Substitutions in a nanobody against a Corynebacterium DNA binding domain protein

The target is the methylated-DNA-[protein]-cysteine S-methyltransferase DNA binding domain-containing protein from Corynebacterium.

Target sequence: MDDLHDRVGEVLALIDDGEVTGYGEIAGAIGVPRGARAVARALANGGFGWDLAAPVIPVGTVRGGQGRSRHFIVPEMGEGENSRSAGLARRAVSFTRDGDNLLIPTSQCLDADELAERLGLSGR

Starting nanobody, numbered sequentially along the chain: EVQLVESGGGLVQPGRSLTLSCAASGFTFDNSFVGWYRQAPGKQRELVAAIEVRLLSIADSVKGRFTISRDNAKNSIYLQMNSLRPEDTALYYCAADDNDVNTMYWGQGTQVTVSS

Predicted starting complex, target first:
């Protein structure tokens, strides 16, 4: 509840420019198995600024492989300054556009172990 | 098992309204991505409206006419379609992400036909 919100905020602060992660990866990093929905709820209701929250993306669909960068296929959402693409651009995340989707290289994604490691190094 | 079931489609005259519903079983809608897509014969499937966390997406072709909403108590999402036009004729699909298993669920679709 409040503890979950605070833990999510701590992880968000540890995502550097050029990086993305998934809802499930944050849940894993804070020790809440199958907690992706709780993370999404915290992001929806928690008062986090969009630049802080924008790097959290759905990571379920991947295109590419075989010596080329693989990409998540992520729907464009929102409009203007509050769109996903605008938030990602302000966070220096690389992507290209394919119709209604953004193609985001998987090499930019932090997994749960990487996020947990950063939490440990921060002394939290 | 997980099912998304669309309903509310049909044949209507131009200028009329329809409300599409999508009910989930074996899965709970939340603040993750949920959306409506449509596909007309011979065309690519396109996103019509979606909600993810605090973000909303509405296709330009339906702005001001279509509205997406979610009812957590009924575990359902809706698409209100006003001022329907013949070019809105399509098979409409409900879709939702499950970010704990990194997959997307799809319904079977409900047909909307707008004809004079």
């Amino acid at each position: 509840m409040d503890d979950l919100h605070d833990r999510v905020g701590e992880v968000l602060a540890l995502i550097d420019d050029g990086e993305v992660t998934g809802y499930g990866e944050i849940a894993g990093a804070i020790g809440v198995p199958r907690g992706a929905r709780a993370v999404a709820r915290a992001l929806a209701n928690g008062g986090f600024g969009w630049d802080l929250a924008a790097p959290v993306i759905p990571v379920g669909t991947v295109r590419g492989g075989q010596g080329r960068s693989r990409h998540f296929i992520v729907p464009e959402m929102g409009e203007g300054e509050n769109s996903r693409s605008a938030g990602l651009a302000r966070r220096a995340v690389s992507f290209t556009r394919d119709g209604d989707n953004l193609l985001i290289p998987t090499s930019q994604c932090l997994d749960a172990d990487e996020l947990a490691e950063r939490l440990g190094l921060s002394g939290r | 098992e997980v099912q998304l079931v669309e309903s509310g489609g049909g044949l209507v005259q131009p200028g009329r309204s329809l409300t599409l519903s999508c009910a989930a079983s074996g899965f709970t809608f939340d603040n993750s991505f949920v959306g409506w897509y449509r596909q007309a014969p011979g065309k690519q499937r396109e996103l019509v409206a979606a909600i993810e966390v605090r973000l909303l997406s509405i296709a330009d072709s339906v702005k001001g006419r279509f509205t997406i909403s979610r009812d957590n108590a009924k575990n359902s999402i809706y698409l209100q379609m006003n001022s329907l036009r013949p070019e809105d004729t399509a098979l409409y699909y409900c879709a939702a992400d499950d970010n704990d298993v990194n997959t997307m669920y799809w319904g079977q679709g409900t047909q909307v036909t707008v004809s004079s």

All structures and binding outcomes here come from prediction, and none has been measured.

Step 1 makes F33Y+R54G on the binder, and predicted binding is down against the template, here the starting design. In CDR1, Phe33 rests on target Pro75 and Met77, whereas Tyr33 trades Met77 for Pro58. In CDR2, Gly54 gives up the arginine's contact with target Ala44 and its hydrogen bond to the Phe48 backbone. Either loss could be responsible, and a new contact between binder Met104 and target Thr61 does not compensate.

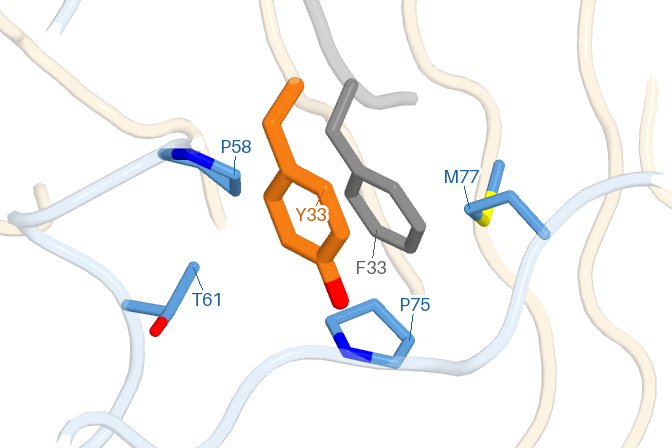
F33Y, with the old side chain gray, the new one orange, and target Pro58, Thr61, Pro75 and Met77 blue. Dashes in these pictures mark polar contacts in a single prediction; a bond that most other predictions lack is treated as absent in the text.

In step 2, between the template and the S57G variant, neither is predicted to bind better. Ser57 in CDR2 lies against target Met77, while glycine only grazes Glu76 and Met77. Binder Val53 gains a contact with target Ala40, but the substitution is not kept.

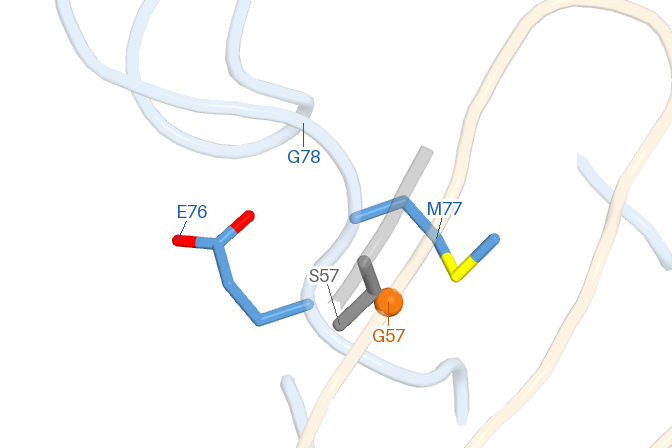
S57G beside target Glu76, Met77 and Gly78.

In the F33I+A50I+L56Y variant of step 3, predicted recognition of the target is poorer than in the template. Binder Phe33 and Ala50 (CDR2) both meet target Met77 in the template, and Leu56 (CDR2) shares a backbone hydrogen bond with target Gly78. The variant cannot be placed reliably, so a poorer fit around Met77 is only a guess.

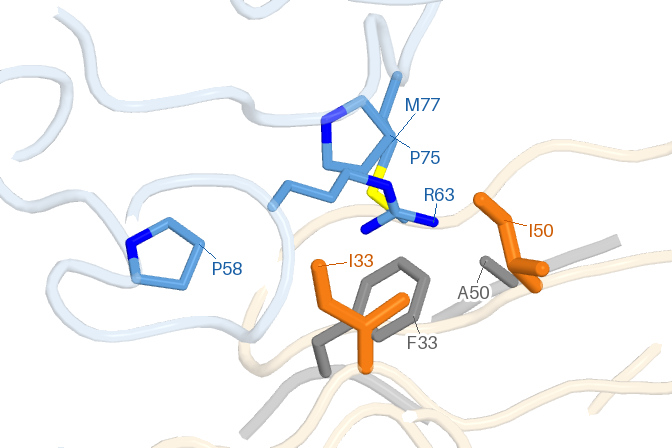
F33I+A50I with target Pro58, Arg63, Pro75 and Met77.

Step 4 makes D30F+L55I, and predicted binding is far down, with no dependable structure for the complex. In the template, Asp30 in CDR1 touches target Arg37, and Leu55 in CDR2 sits against target Trp50 and Met77. Losing an acid beside arginine could hurt, as could isoleucine's different branching on that hydrophobic patch.

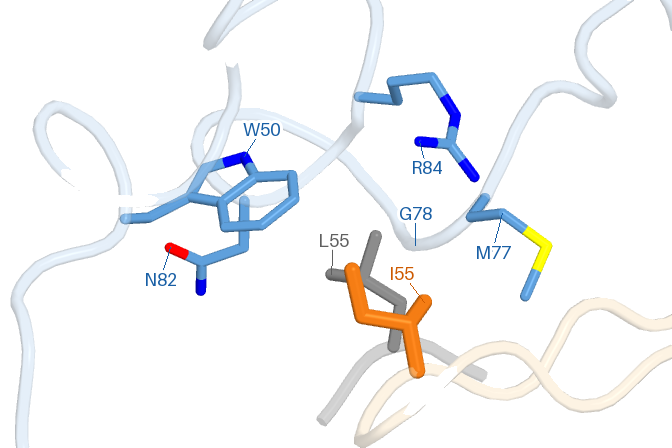
L55I near target Trp50, Met77 and Gly78.

Of the template and the D30Y+D100W variant in step 5, the better predicted binder is the template, by far. Binder Asp100 in CDR3 contacts target Arg34 and Ala36 and hydrogen bonds to the backbone of Gly35 and Ala36. Tryptophan probably cannot reproduce these bonds, but the variant's position is uncertain and the change at binder position 30 may contribute.

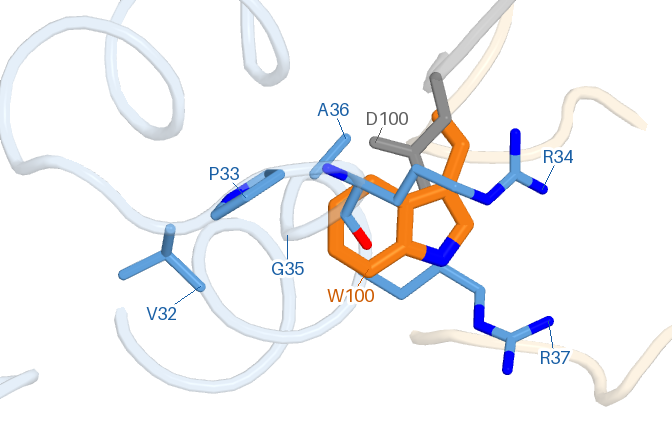
D100W laid onto the template's pose, with target Arg34, Gly35, Ala36 and Arg37.

In step 6's A50W+D100L variant, modelled recognition is far poorer than in the template. Tryptophan adds bulk where the small binder Ala50 meets target Met77, and leucine offers no side-chain hydrogen bonds to the target's Gly35 and Ala36. No clear binding mode emerges to distinguish these possible causes.

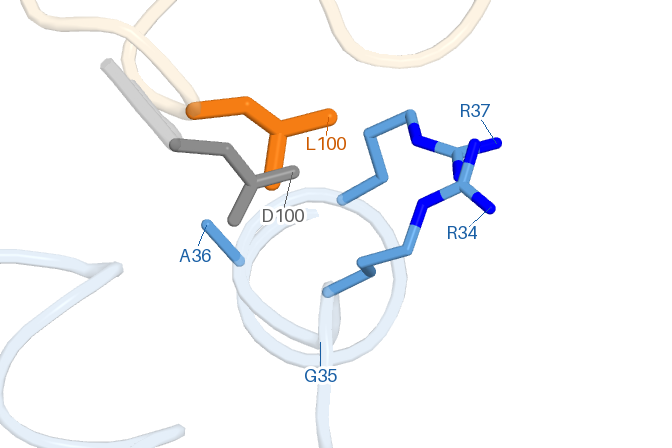
D100L beside target Arg34, Gly35, Ala36 and Arg37.

Step 7 makes T28F+D100S, and computed binding is far down, again without a trustworthy placement. Thr28 in CDR1 only brushes target Arg37 in the template. Even a small polar replacement for binder Asp100 accompanies a large loss, which suggests that the carboxylate matters, though it is never changed alone.

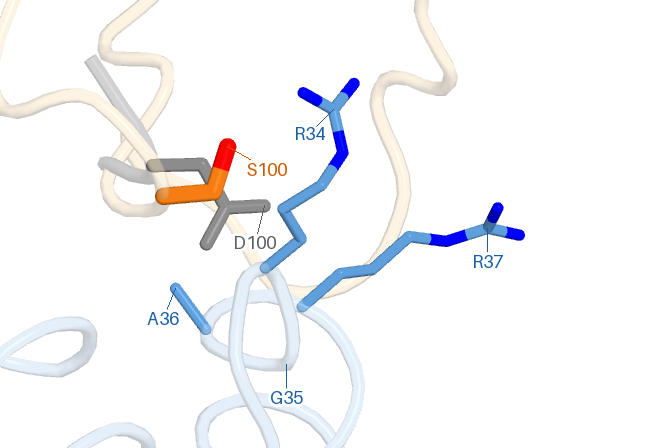
D100S with target Arg34, Gly35, Ala36 and Arg37.

Between the template and the R54V+L55W+S57W variant in step 8, prediction favors the template. Valine cannot make the side-chain hydrogen bond of binder Arg54, and two tryptophans may crowd CDR2 against target Met77. The variant is too uncertainly docked to tell, and the starting design remains the template.

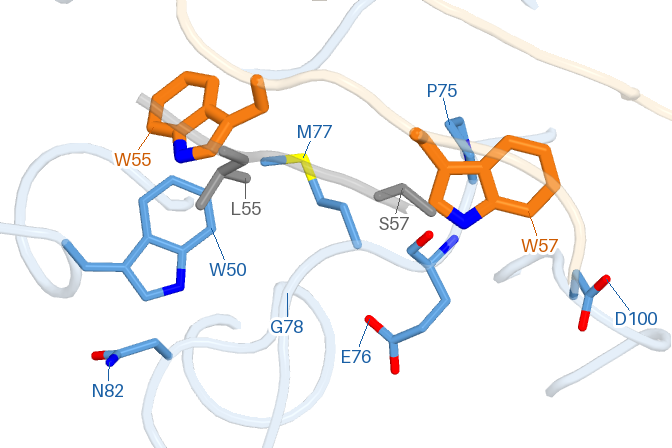
L55W+S57W near target Trp50, Glu76 and Met77.

In step 9's L56I+N99F variant, predicted recognition is improved over the template. Ile56 keeps the backbone hydrogen bond to target Gly78. In CDR3, Asn99 touches only target Tyr23, while Phe99 reaches Pro58 too. An aromatic ring suits those two ring-shaped side chains and may explain the gain, although neither substitution is tested alone. Binder Glu52 gains target Met77, and contact with target Ala40 passes from binder Asn31 to Val53. Both substitutions enter the template.

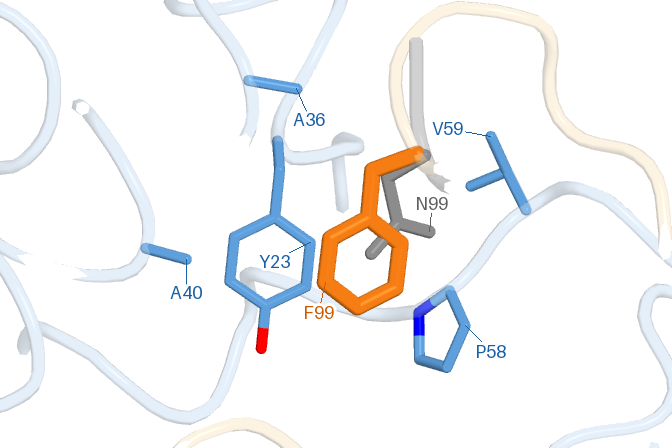
N99F among target Tyr23, Ala40 and Pro58.

Step 10 makes S57G on this new template, and predicted binding is up. Glycine loses the serine's hydrogen bond to the target Glu76 backbone and most of its contact with Met77, while binder Phe99 gains target Ala40. Since the same substitution is neutral in step 2, its benefit appears to depend on context, perhaps by letting Phe99 settle closer. Gly57 is carried forward.

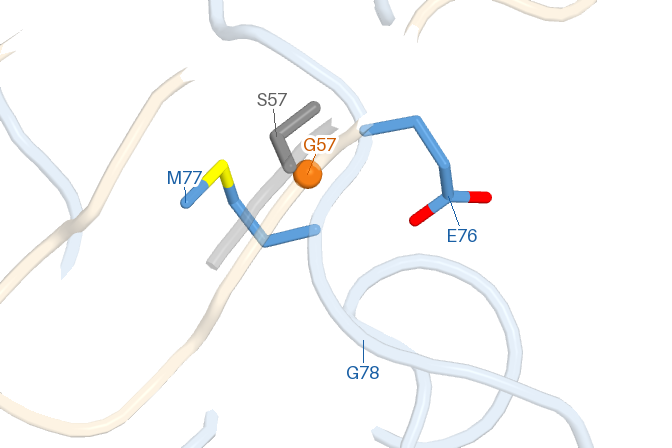
S57G next to target Glu76, Met77 and Gly78.

Of the template and the L55K+A59Y variant in step 11, the template is expected to bind better. Lys55 still meets target Trp50 and Met77, but its charge probably suits them less than leucine does. In CDR2, Tyr59 firms up alanine's faint contact with target Asp100 and hydrogen bonds to the Glu76 backbone. However, binder Asp60 loses its backbone hydrogen bond to target Asp100, and binder Phe99 loses target Ala40.

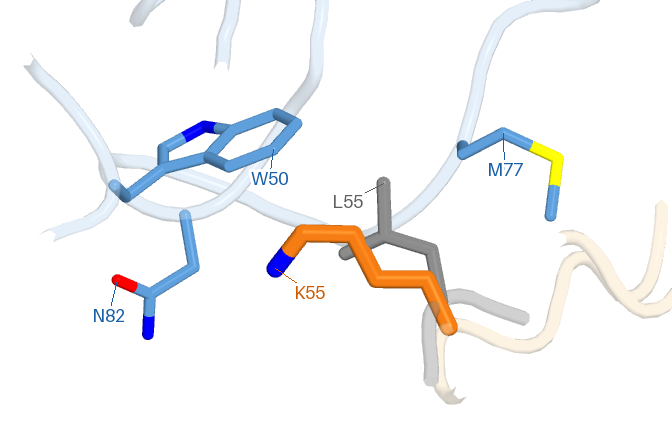
L55K with target Trp50, Met77 and Asn82.

In step 12's T28A variant, predicted recognition is about equal to that of the template. The backbone hydrogen bond from binder Thr28 to target Arg37 gives way to a marginal contact, while binder Asp30 forms a salt bridge with that arginine. The two effects may cancel, and the template is unchanged.

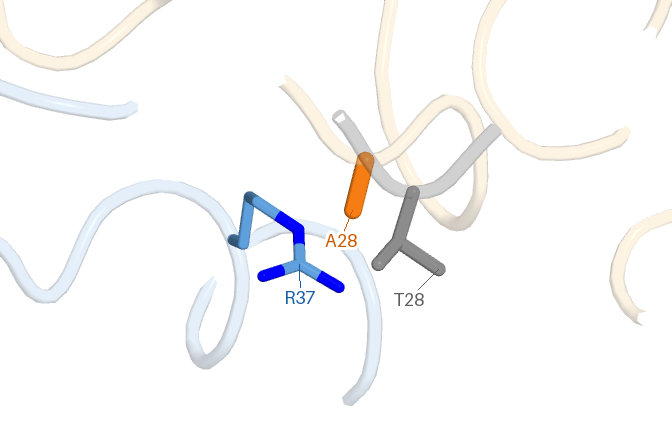
T28A beside target Arg37.

Step 13 makes E52Y, and predicted binding is far down. Glu52 in CDR2 hydrogen bonds to target Tyr23, lies on Pro58 and forms a salt bridge with Arg84. The variant has no reliable placement, probably because the bulkier, neutral tyrosine cannot sustain this polar network. Here the loss traces to a single substitution.

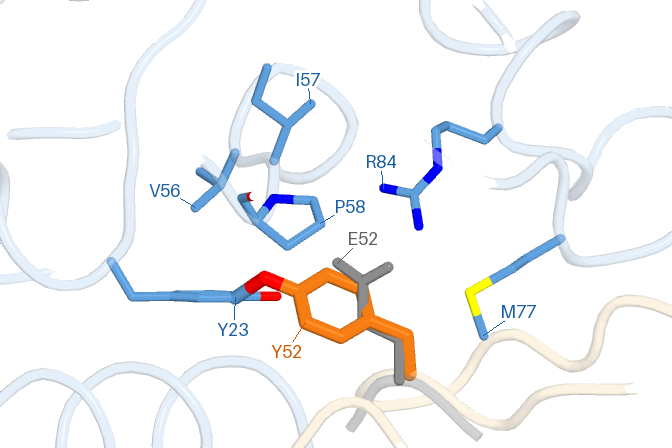
E52Y among target Tyr23, Pro58, Met77 and Arg84.

Between the template and the T28I+N31G+D97L variant in step 14, the better predicted binder is the variant. Ile28 leans on target Arg37 in place of the earlier backbone hydrogen bond. Gly31 in CDR1 gives up asparagine's packing against target Arg41 and only skims that helix. In CDR3, Asp97 has no stable contact, whereas Leu97 reaches target Pro58 and Gly60. Binder Glu52 also gains packing against target Tyr23. Added nonpolar contact is a plausible cause, but the substitutions cannot be credited separately. All three join the template.

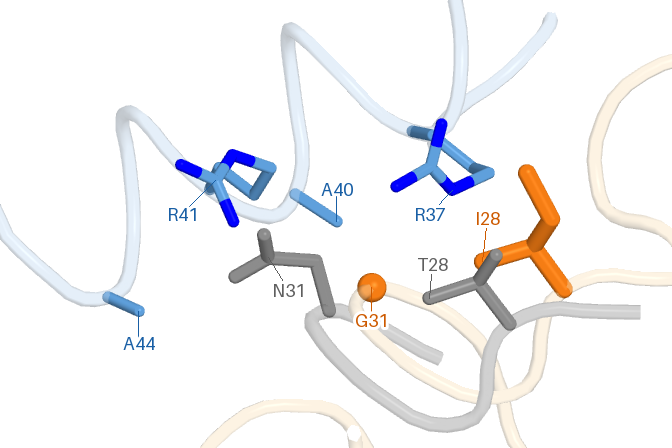
T28I+N31G along target Arg37, Ala40, Arg41 and Ala44.

In step 15's E52K+R54S variant, computed recognition is far poorer than in the template, and no credible complex forms. Lys52 would bring a positive charge toward target Arg84, and Ser54 is probably too short to keep arginine's hydrogen bonds to the target backbone at Leu43 and Ala44. Step 13 suggests that losing the glutamate could be enough.

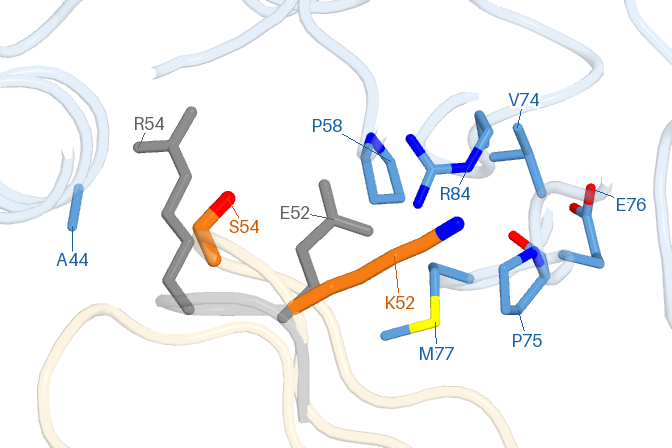
E52K+R54S laid onto the template's pose, with target Ala44, Pro58 and Arg84.

Of the template and the F33Y+F99Y variant in step 16, the template is the stronger predicted binder. Tyr33 keeps target Pro75, and Tyr99 keeps target Tyr23, Ala40 and Pro58 while adding Ala36. The contacts do not explain the drop, though partly burying hydroxyl groups may carry a cost.

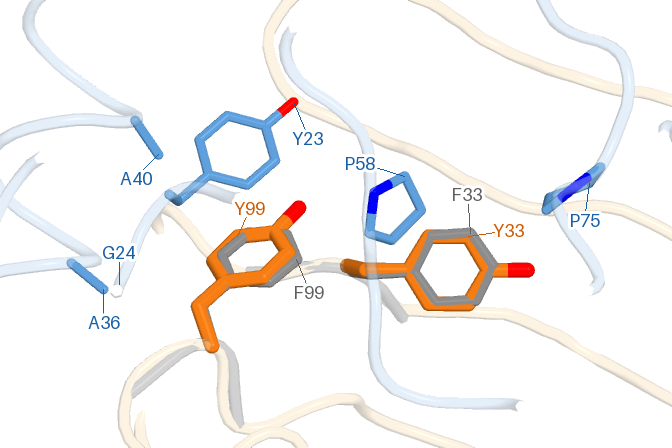
F33Y+F99Y with target Tyr23, Ala36, Ala40, Pro58 and Pro75.

The best design overall carries T28I+N31G+L56I+S57G+D97L+N99F. It is predicted to bind far better than the start, with a confidently modelled interface.

Final sequence: EVQLVESGGGLVQPGRSLTLSCAASGFIFDGSFVGWYRQAPGKQRELVAAIEVRLIGIADSVKGRFTISRDNAKNSIYLQMNSLRPEDTALYYCAALDFDVNTMYWGQGTQVTVSS

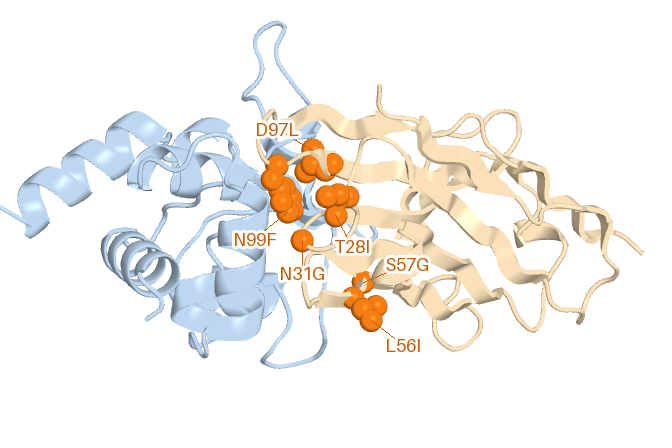
The final complex, with the target pale blue, the binder pale orange and side chains that differ from the start as orange spheres.

The predictions favor a binder that combines polar anchors with nonpolar packing, mainly through CDR2 and CDR3. The best-supported anchor is glutamate at binder position 52, facing target Tyr23 and Arg84. Binder Asp100 and Arg54, which hydrogen bond to the target backbone, also appear worth keeping, though that evidence comes from combined substitutions.

For packing, the favored binder has Phe99 and Leu97 around target Pro58, Phe33 on target Pro75, Leu55 and a small Ala50 at target Met77, and Ile28 on target Arg37. Binder position 56 bonds through its backbone with either leucine or isoleucine. Glycine is accommodated at 31, and helps at 57 once Ile56 and Phe99 are present. The predictions disfavor replacing binder Glu52, as well as combinations that remove Asp100 or Arg54, put aromatics at 30, add bulk at 50, 55 or 57, put a charge at 55, or turn the interface phenylalanines into tyrosines.